# Reshaping a nanobody against an alkylhydroperoxidase

An arginine projected from a helix at the modelled binding site, a long, charged side chain on a face otherwise rich in glycine, alanine and aliphatic residues. It belonged to an alkylhydroperoxidase from Desulfovibrionaceae, the target of a 112-residue nanobody. All structures and binding outcomes here were computed predictions, and none was measured.

Target sequence: MFLMRTADPESLAPAFPTSSQADPGNGVSLMRRILSASPNLLERIAGLIGHYAHHRTLSPELIAAVNYTVAASRGNTCCEAYNAGRLSRMGMSDDDLAHLVSDDPASPLSPADAALLSFVRRTVDSPDGVTAEDIARLRGLGLDDADIMDATYLGANMLAATVLCKAFYRDEAGRA

Starting nanobody: EVQLVESGGGLVQAGGSLRLSCVASGIRLELFIMAWYRQPPGNERDWVATIEVSTTIYADSVKGRFTVSRDNAKNTLYLQMNSLEPEDTATYYCWDYDNIIWGQGTLVTVSS

Predicted structure:
Amino acid sequence: MFLMRTADPESLAPAFPTSSQADPGNGVSLMRRILSASPNLLERIAGLIGHYAHHRTLSPELIAAVNYTVAASRGNTCCEAYNAGRLSRMGMSDDDLAHLVSDDPASPLSPADAALLSFVRRTVDSPDGVTAEDIARLRGLGLDDADIMDATYLGANMLAATVLCKAFYRDEAGRA
Amino acid sequence: EVQLVESGGGLVQAGGSLRLSCVASGIRLELFIMAWYRQPPGNERDWVATIEVSTTIYADSVKGRFTVSRDNAKNTLYLQMNSLEPEDTATYYCWDYDNIIWGQGTLVTVSS
């Protein structure tokens, strides 16, 4: 349940008779519903989401993988489940998802994407540990500084999303 | 279960206009990030426009000529295409970002 009033009072209503029982969340991002308490903020964030949705360099798989793995590491079960679902719909198996969580050679991502994911996860955990050699390695894989910044910001954004989810949403057991 | 059905494609002369529709079933499309893509003959799909809430974002090639809109009562996404050029010839697809669902596409042919 949401601890604040959402801007979409009908978002939980069974508006589509074919899917309300099978998909009680209707596929809607929990973060979008939380942000709807502030329509002006939601509108600004929508522009940011659009930036990633049509990103020229960062693949949809990498974007979902960053969100998934960072959410999982922070116990953000709602964002974890949402992004696991997106990765599965992109064709990833449960084994693939497990390999994303580790720095594992069996990763379903390209070598460049896997390196960037590993860098982002490490950076959100220990940002003061980033070195010039880290950046040089990523550049050597063909990533420019804007790509590295966009990926890193995405990981940091999931930390912020985790704060909002844990502060303003509770499941049946009182957890976010 | 979730379906997106595009319509409104056809043959149009350069400089003309067309409005495409994407009717959704199984979801309330106002709750999701929706996009239009197009695939020119023999080429990869290109992004055209994205809509979330009231925010719309357009590819540079269509900015000022194409407009995305939504009718929540009809559960329909629209693409208004003005000042059409032969380079706009493509199959146009509606896409649900959140659910990773594509429509079947509708062909637009712009003749010189």

Numbering runs sequentially along each chain, not by an antibody scheme. The arginine, target R32, initially formed a salt bridge with nanobody E52 and a hydrogen bond to the backbone of nanobody L31. CDR2 lay along the helix carrying target E43 and A46, while CDR3 met target Y82, R86 and R89. Each nanobody mutant was compared with the baseline, the best design up to that point.

## N99->S

Against the starting design, N99->S was computed to be strongly negative for binding. In CDR3, N99 had hydrogen-bonded through its backbone to target R89, and the mutant could not be placed reliably. Serine has the same backbone, so that contact does not explain the loss; perhaps asparagine supported the loop's shape.

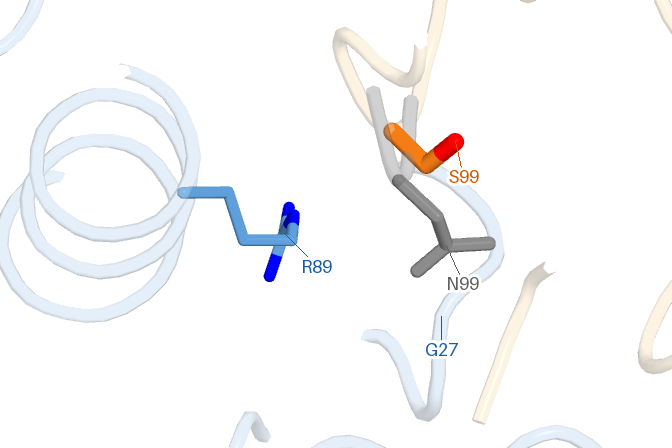
N99->S near target G27 and R89, with the old side chain gray, the new one orange and target residues blue. Here and below, any dashes link polar atoms that lie close in one sampled model; some don't hold up in repeat predictions, and the text doesn't count them.

## Y97->L

Relative to the baseline, Y97->L greatly weakened the predicted association. This CDR3 tyrosine had rested against target A53 and R86, its backbone hydrogen-bonded to the latter. Leucine gave no convincing complex, suggesting that a shorter, branched side chain could not replace the flat ring.

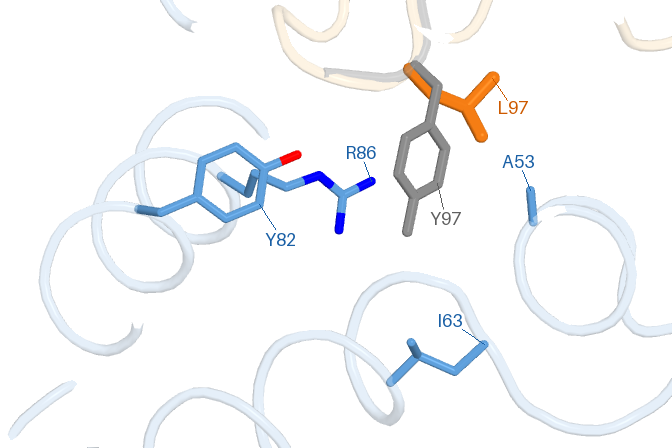
Y97->L laid onto the earlier pose, near target A53, Y82 and R86.

## L29->N

For the L29->N mutant, predicted affinity held about steady. In CDR1, L29 had made no consistent contact, whereas asparagine hydrogen-bonded to the backbone of target N26 and touched V28. The pose shifted, moving nanobody F32 from target V28 to R32, A46 and I49 and breaking the salt bridge from nanobody E52. Gains and losses may have cancelled, and the change was dropped.

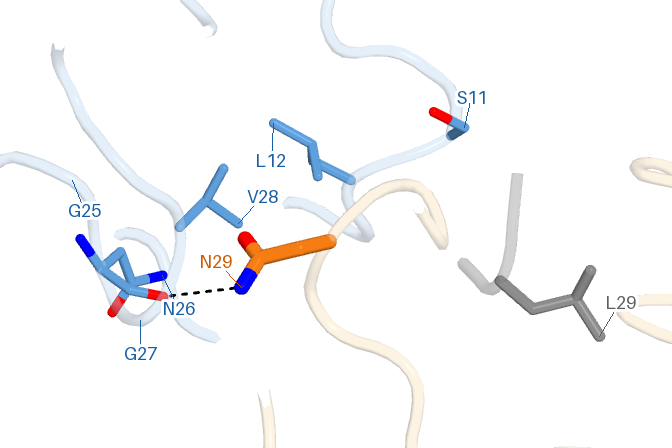
L29->N near target N26 and V28, with the old binder laid onto the new pose.

## Y97->F

When Y97->F was introduced, the modelled complex was about as tight as before. Phenylalanine preserved the packing against target A53 and R86, along with the backbone hydrogen bond. Taken with the leucine result, this suggested that the ring mattered and the hydroxyl added little. The baseline kept tyrosine.

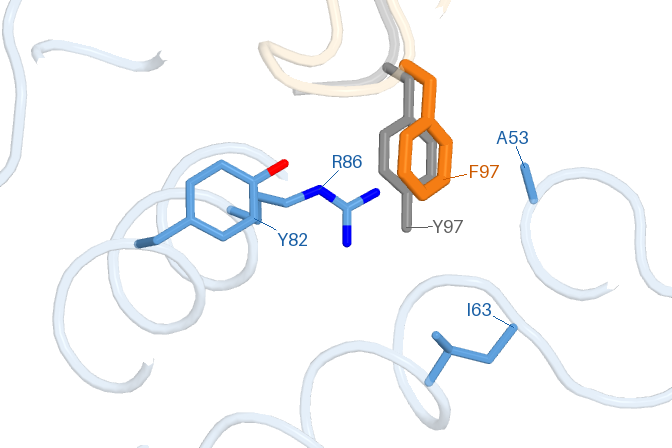
Y97->F beside target A53, Y82 and R86.

## D98->T

Computed against the baseline, D98->T was sharply negative for binding. The CDR3 aspartate had hydrogen-bonded to target Y82, and with threonine no dependable pose emerged. Either the missing charge or the added branching could have been responsible.

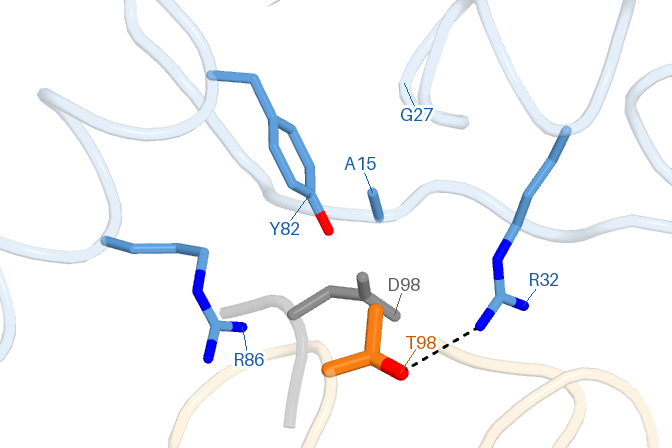
D98->T near target R32, Y82 and R86.

## I57->R and Y97->F

Together, I57->R and Y97->F greatly weakened the predicted association and left the nanobody's placement uncertain. Since Y97->F alone had been neutral, suspicion fell on the arginine, although it was never tried separately. I57 in CDR2 had lain against target G47, where a close approach to the helix may leave little room for a long, charged side chain.

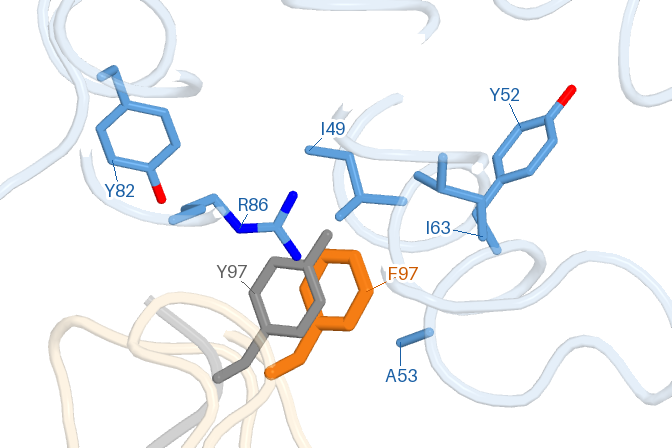
The Y97->F change of this pair, near target A53, Y82 and R86.

## I27->W

For the I27->W mutant, predicted affinity declined. I27 in CDR1 had only grazed target F16, and the mutant lacked a well-defined pose. So slight a contact explains little, though the bulky indole may have disturbed the loop.

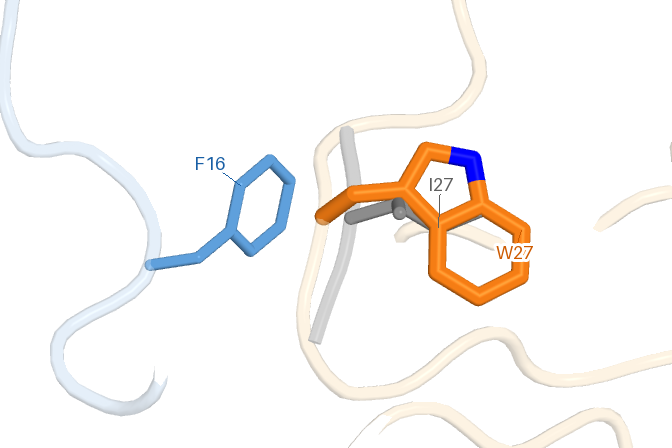
I27->W laid onto the earlier pose, beside target F16.

## D98->S

With D98->S, the complex was predicted to be much weaker. Aspartate had bonded to target Y82, but serine, like threonine, yielded no trustworthy arrangement. Because serine is unbranched, the missing carboxylate became the likelier explanation for both.

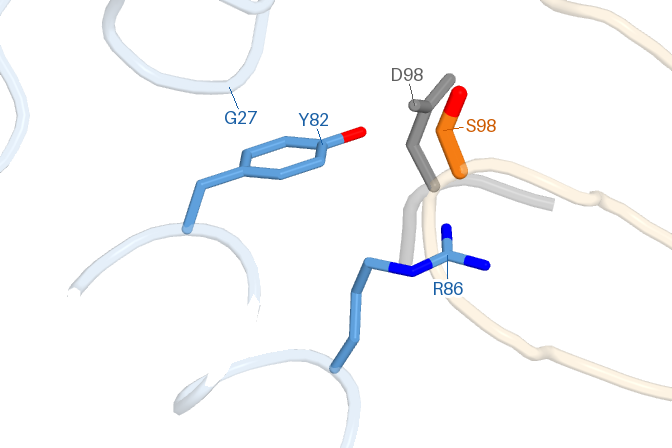
D98->S near target G27, Y82 and R86.

## T55->K

The computed effect of T55->K on binding was essentially flat. In CDR2, threonine had hydrogen-bonded to the backbone of target E43 and touched A46; lysine found no lasting partner. In the shifted pose, nanobody L31, T50 and V53 reached target R33, H54 and A46, respectively, while nanobody E52 lost its salt bridge and I100 left target M90. The trade appeared even, and threonine stayed.

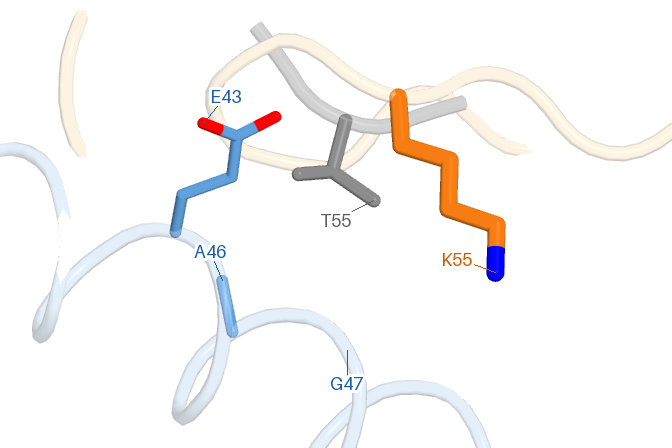
T55->K beside target E43, A46 and G47.

## R28->S and I101->M

Relative to the baseline, still the starting design, R28->S with I101->M strengthened the predicted association. R28 in CDR1 had lain against target E10 and S11, hydrogen-bonding to the E10 backbone. Serine made no persistent contact, nor did either residue at CDR3 position 101. Elsewhere, nanobody L31 gained target R33, and nanobody E52 lost its salt bridge to target R32. These contacts do not readily explain the gain, and neither change can be credited alone. Both were carried forward.

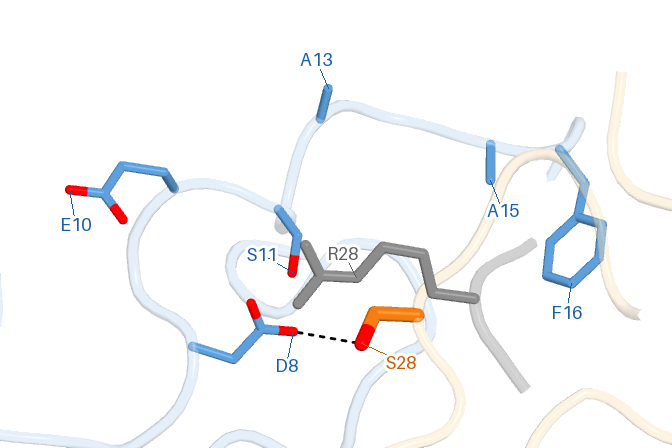
The R28->S change near target D8, E10 and S11.

## E52->I

For the E52->I mutant, predicted affinity improved greatly. Already without its salt bridge, the CDR2 glutamate had simply rested on target A46. Isoleucine covered both A46 and I49, plausibly sparing the cost of burying a charge on a nonpolar patch. Nanobody L31 also reached target S36 and nanobody I57 reached target G50, although nanobody Y97 lost a contact with target I49. This became the baseline.

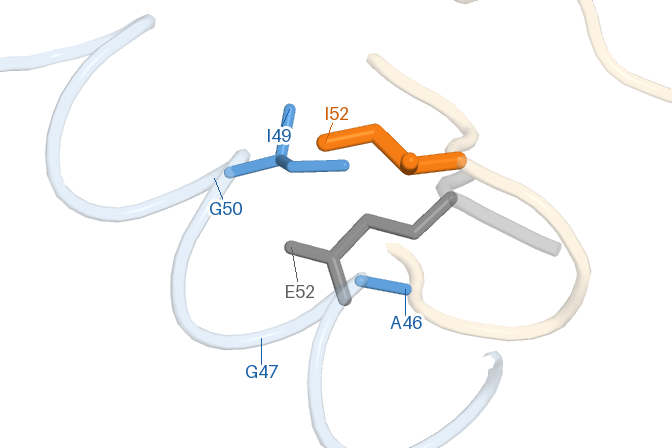
E52->I against target A46, I49 and G50.

## I52->T

When I52->T was introduced, the modelled complex was weaker. Threonine kept target A46 but lost I49, which nanobody Y97 picked up again, and nanobody L31 slipped off target S36. The patch seemed to prefer a larger, wholly nonpolar side chain, and isoleucine remained.

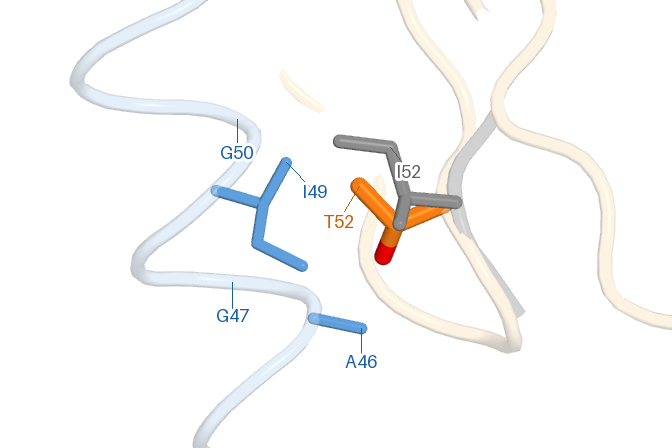
I52->T against target A46, I49 and G50.

## S28->Y

Computed against the baseline, S28->Y was roughly neutral for binding. By now S28 hydrogen-bonded to target D8, and tyrosine exchanged that bond for packing against target P9, L12 and F16. The new nonpolar contact apparently brought no net advantage, so serine was retained.

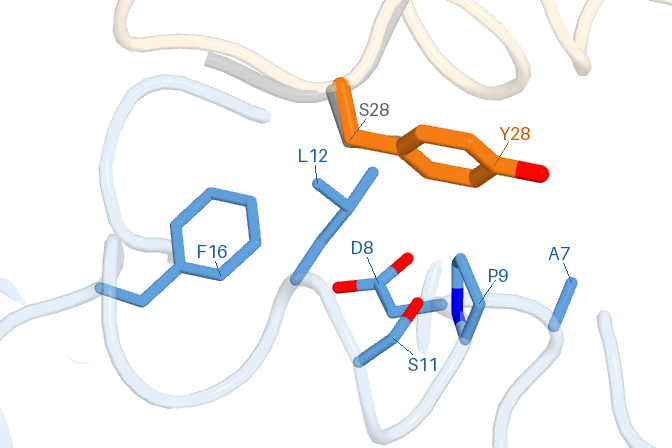
S28->Y among target D8, P9, L12 and F16.

## T50->Y and D98->L

Relative to the baseline, T50->Y with D98->L severely weakened the predicted association. In CDR2, T50 had hydrogen-bonded to target H54; tyrosine instead bonded to the backbone of target A53 and leaned on both residues. Nanobody D98 had by this stage added a salt bridge with target R32 to its hold on Y82. Leucine lost both, making only a backbone hydrogen bond to target R86.

The pose shifted, and despite some new contacts elsewhere, nanobody L31 lost its bond to target R32 and its packing against R33 and S36. Loss of the carboxylate would fit the earlier D98 mutants, but the tyrosine may have contributed. Neither change was kept.

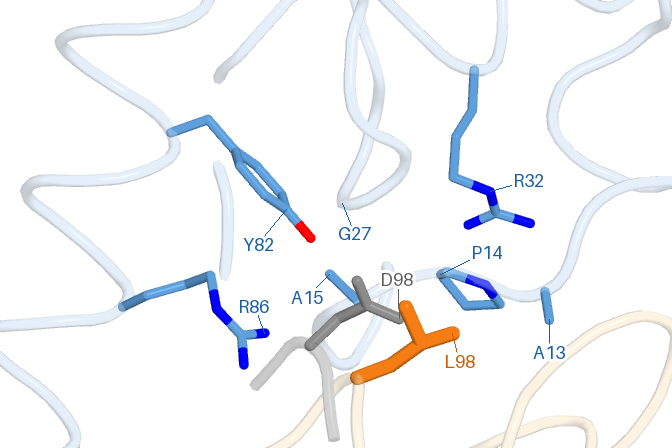
The D98->L change near target R32, Y82 and R86.

## I33->L

For the I33->L mutant, predicted affinity improved. In CDR1, isoleucine had pressed against target R32 and I49, whereas leucine only brushed those residues, G50 and A53. Nanobody L31 gained packing against target R32, while nanobody I52 lost target I49. Moving the side-chain branch outward may have eased crowding, though the contacts gave no clear explanation. The change was kept.

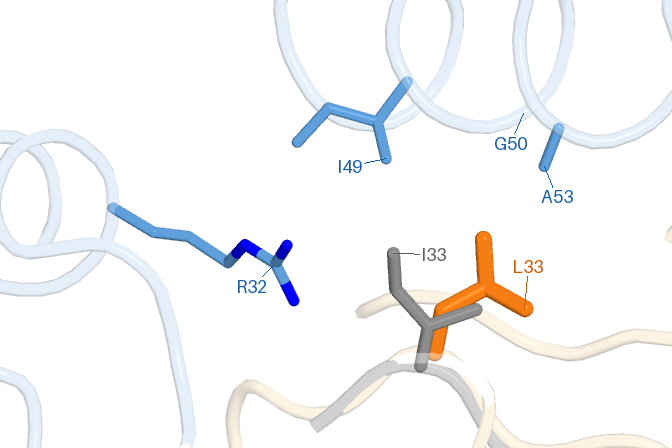
I33->L near target R32, I49, G50 and A53.

## The final design and what the target favored

The best design combined R28->S, I33->L, E52->I and I101->M. It was predicted to bind far better than the start, with a confidently modelled interface.

Final sequence: EVQLVESGGGLVQAGGSLRLSCVASGISLELFLMAWYRQPPGNERDWVATIIVSTTIYADSVKGRFTVSRDNAKNTLYLQMNSLEPEDTATYYCWDYDNIMWGQGTLVTVSS

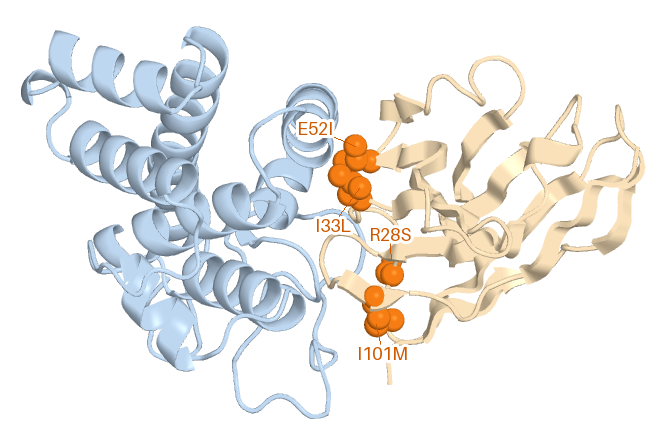
The final complex, with the target pale blue, the nanobody pale orange and side chains that differ from the start as orange spheres.

The predictions favored aliphatic side chains facing the target helix around A46, I49 and G50: isoleucine at nanobody position 52 and leucine at 33, with V53 and I57 alongside. Nanobody L31 covered target V28, R32, R33 and S36, while nanobody S54 and T50 hydrogen-bonded to target E43 and H54, respectively. In CDR3, the preference was for an aromatic ring at 97 against target A53 and R86, aspartate at 98 to meet target R32 and Y82, and asparagine at 99, with nanobody I100 lying against target R86, R89 and M90.

The predictions argued against removing the nanobody's carboxylate at 98 or its ring at 97, and against glutamate or threonine at 52, serine at 99, tryptophan at 27 and probably arginine at 57.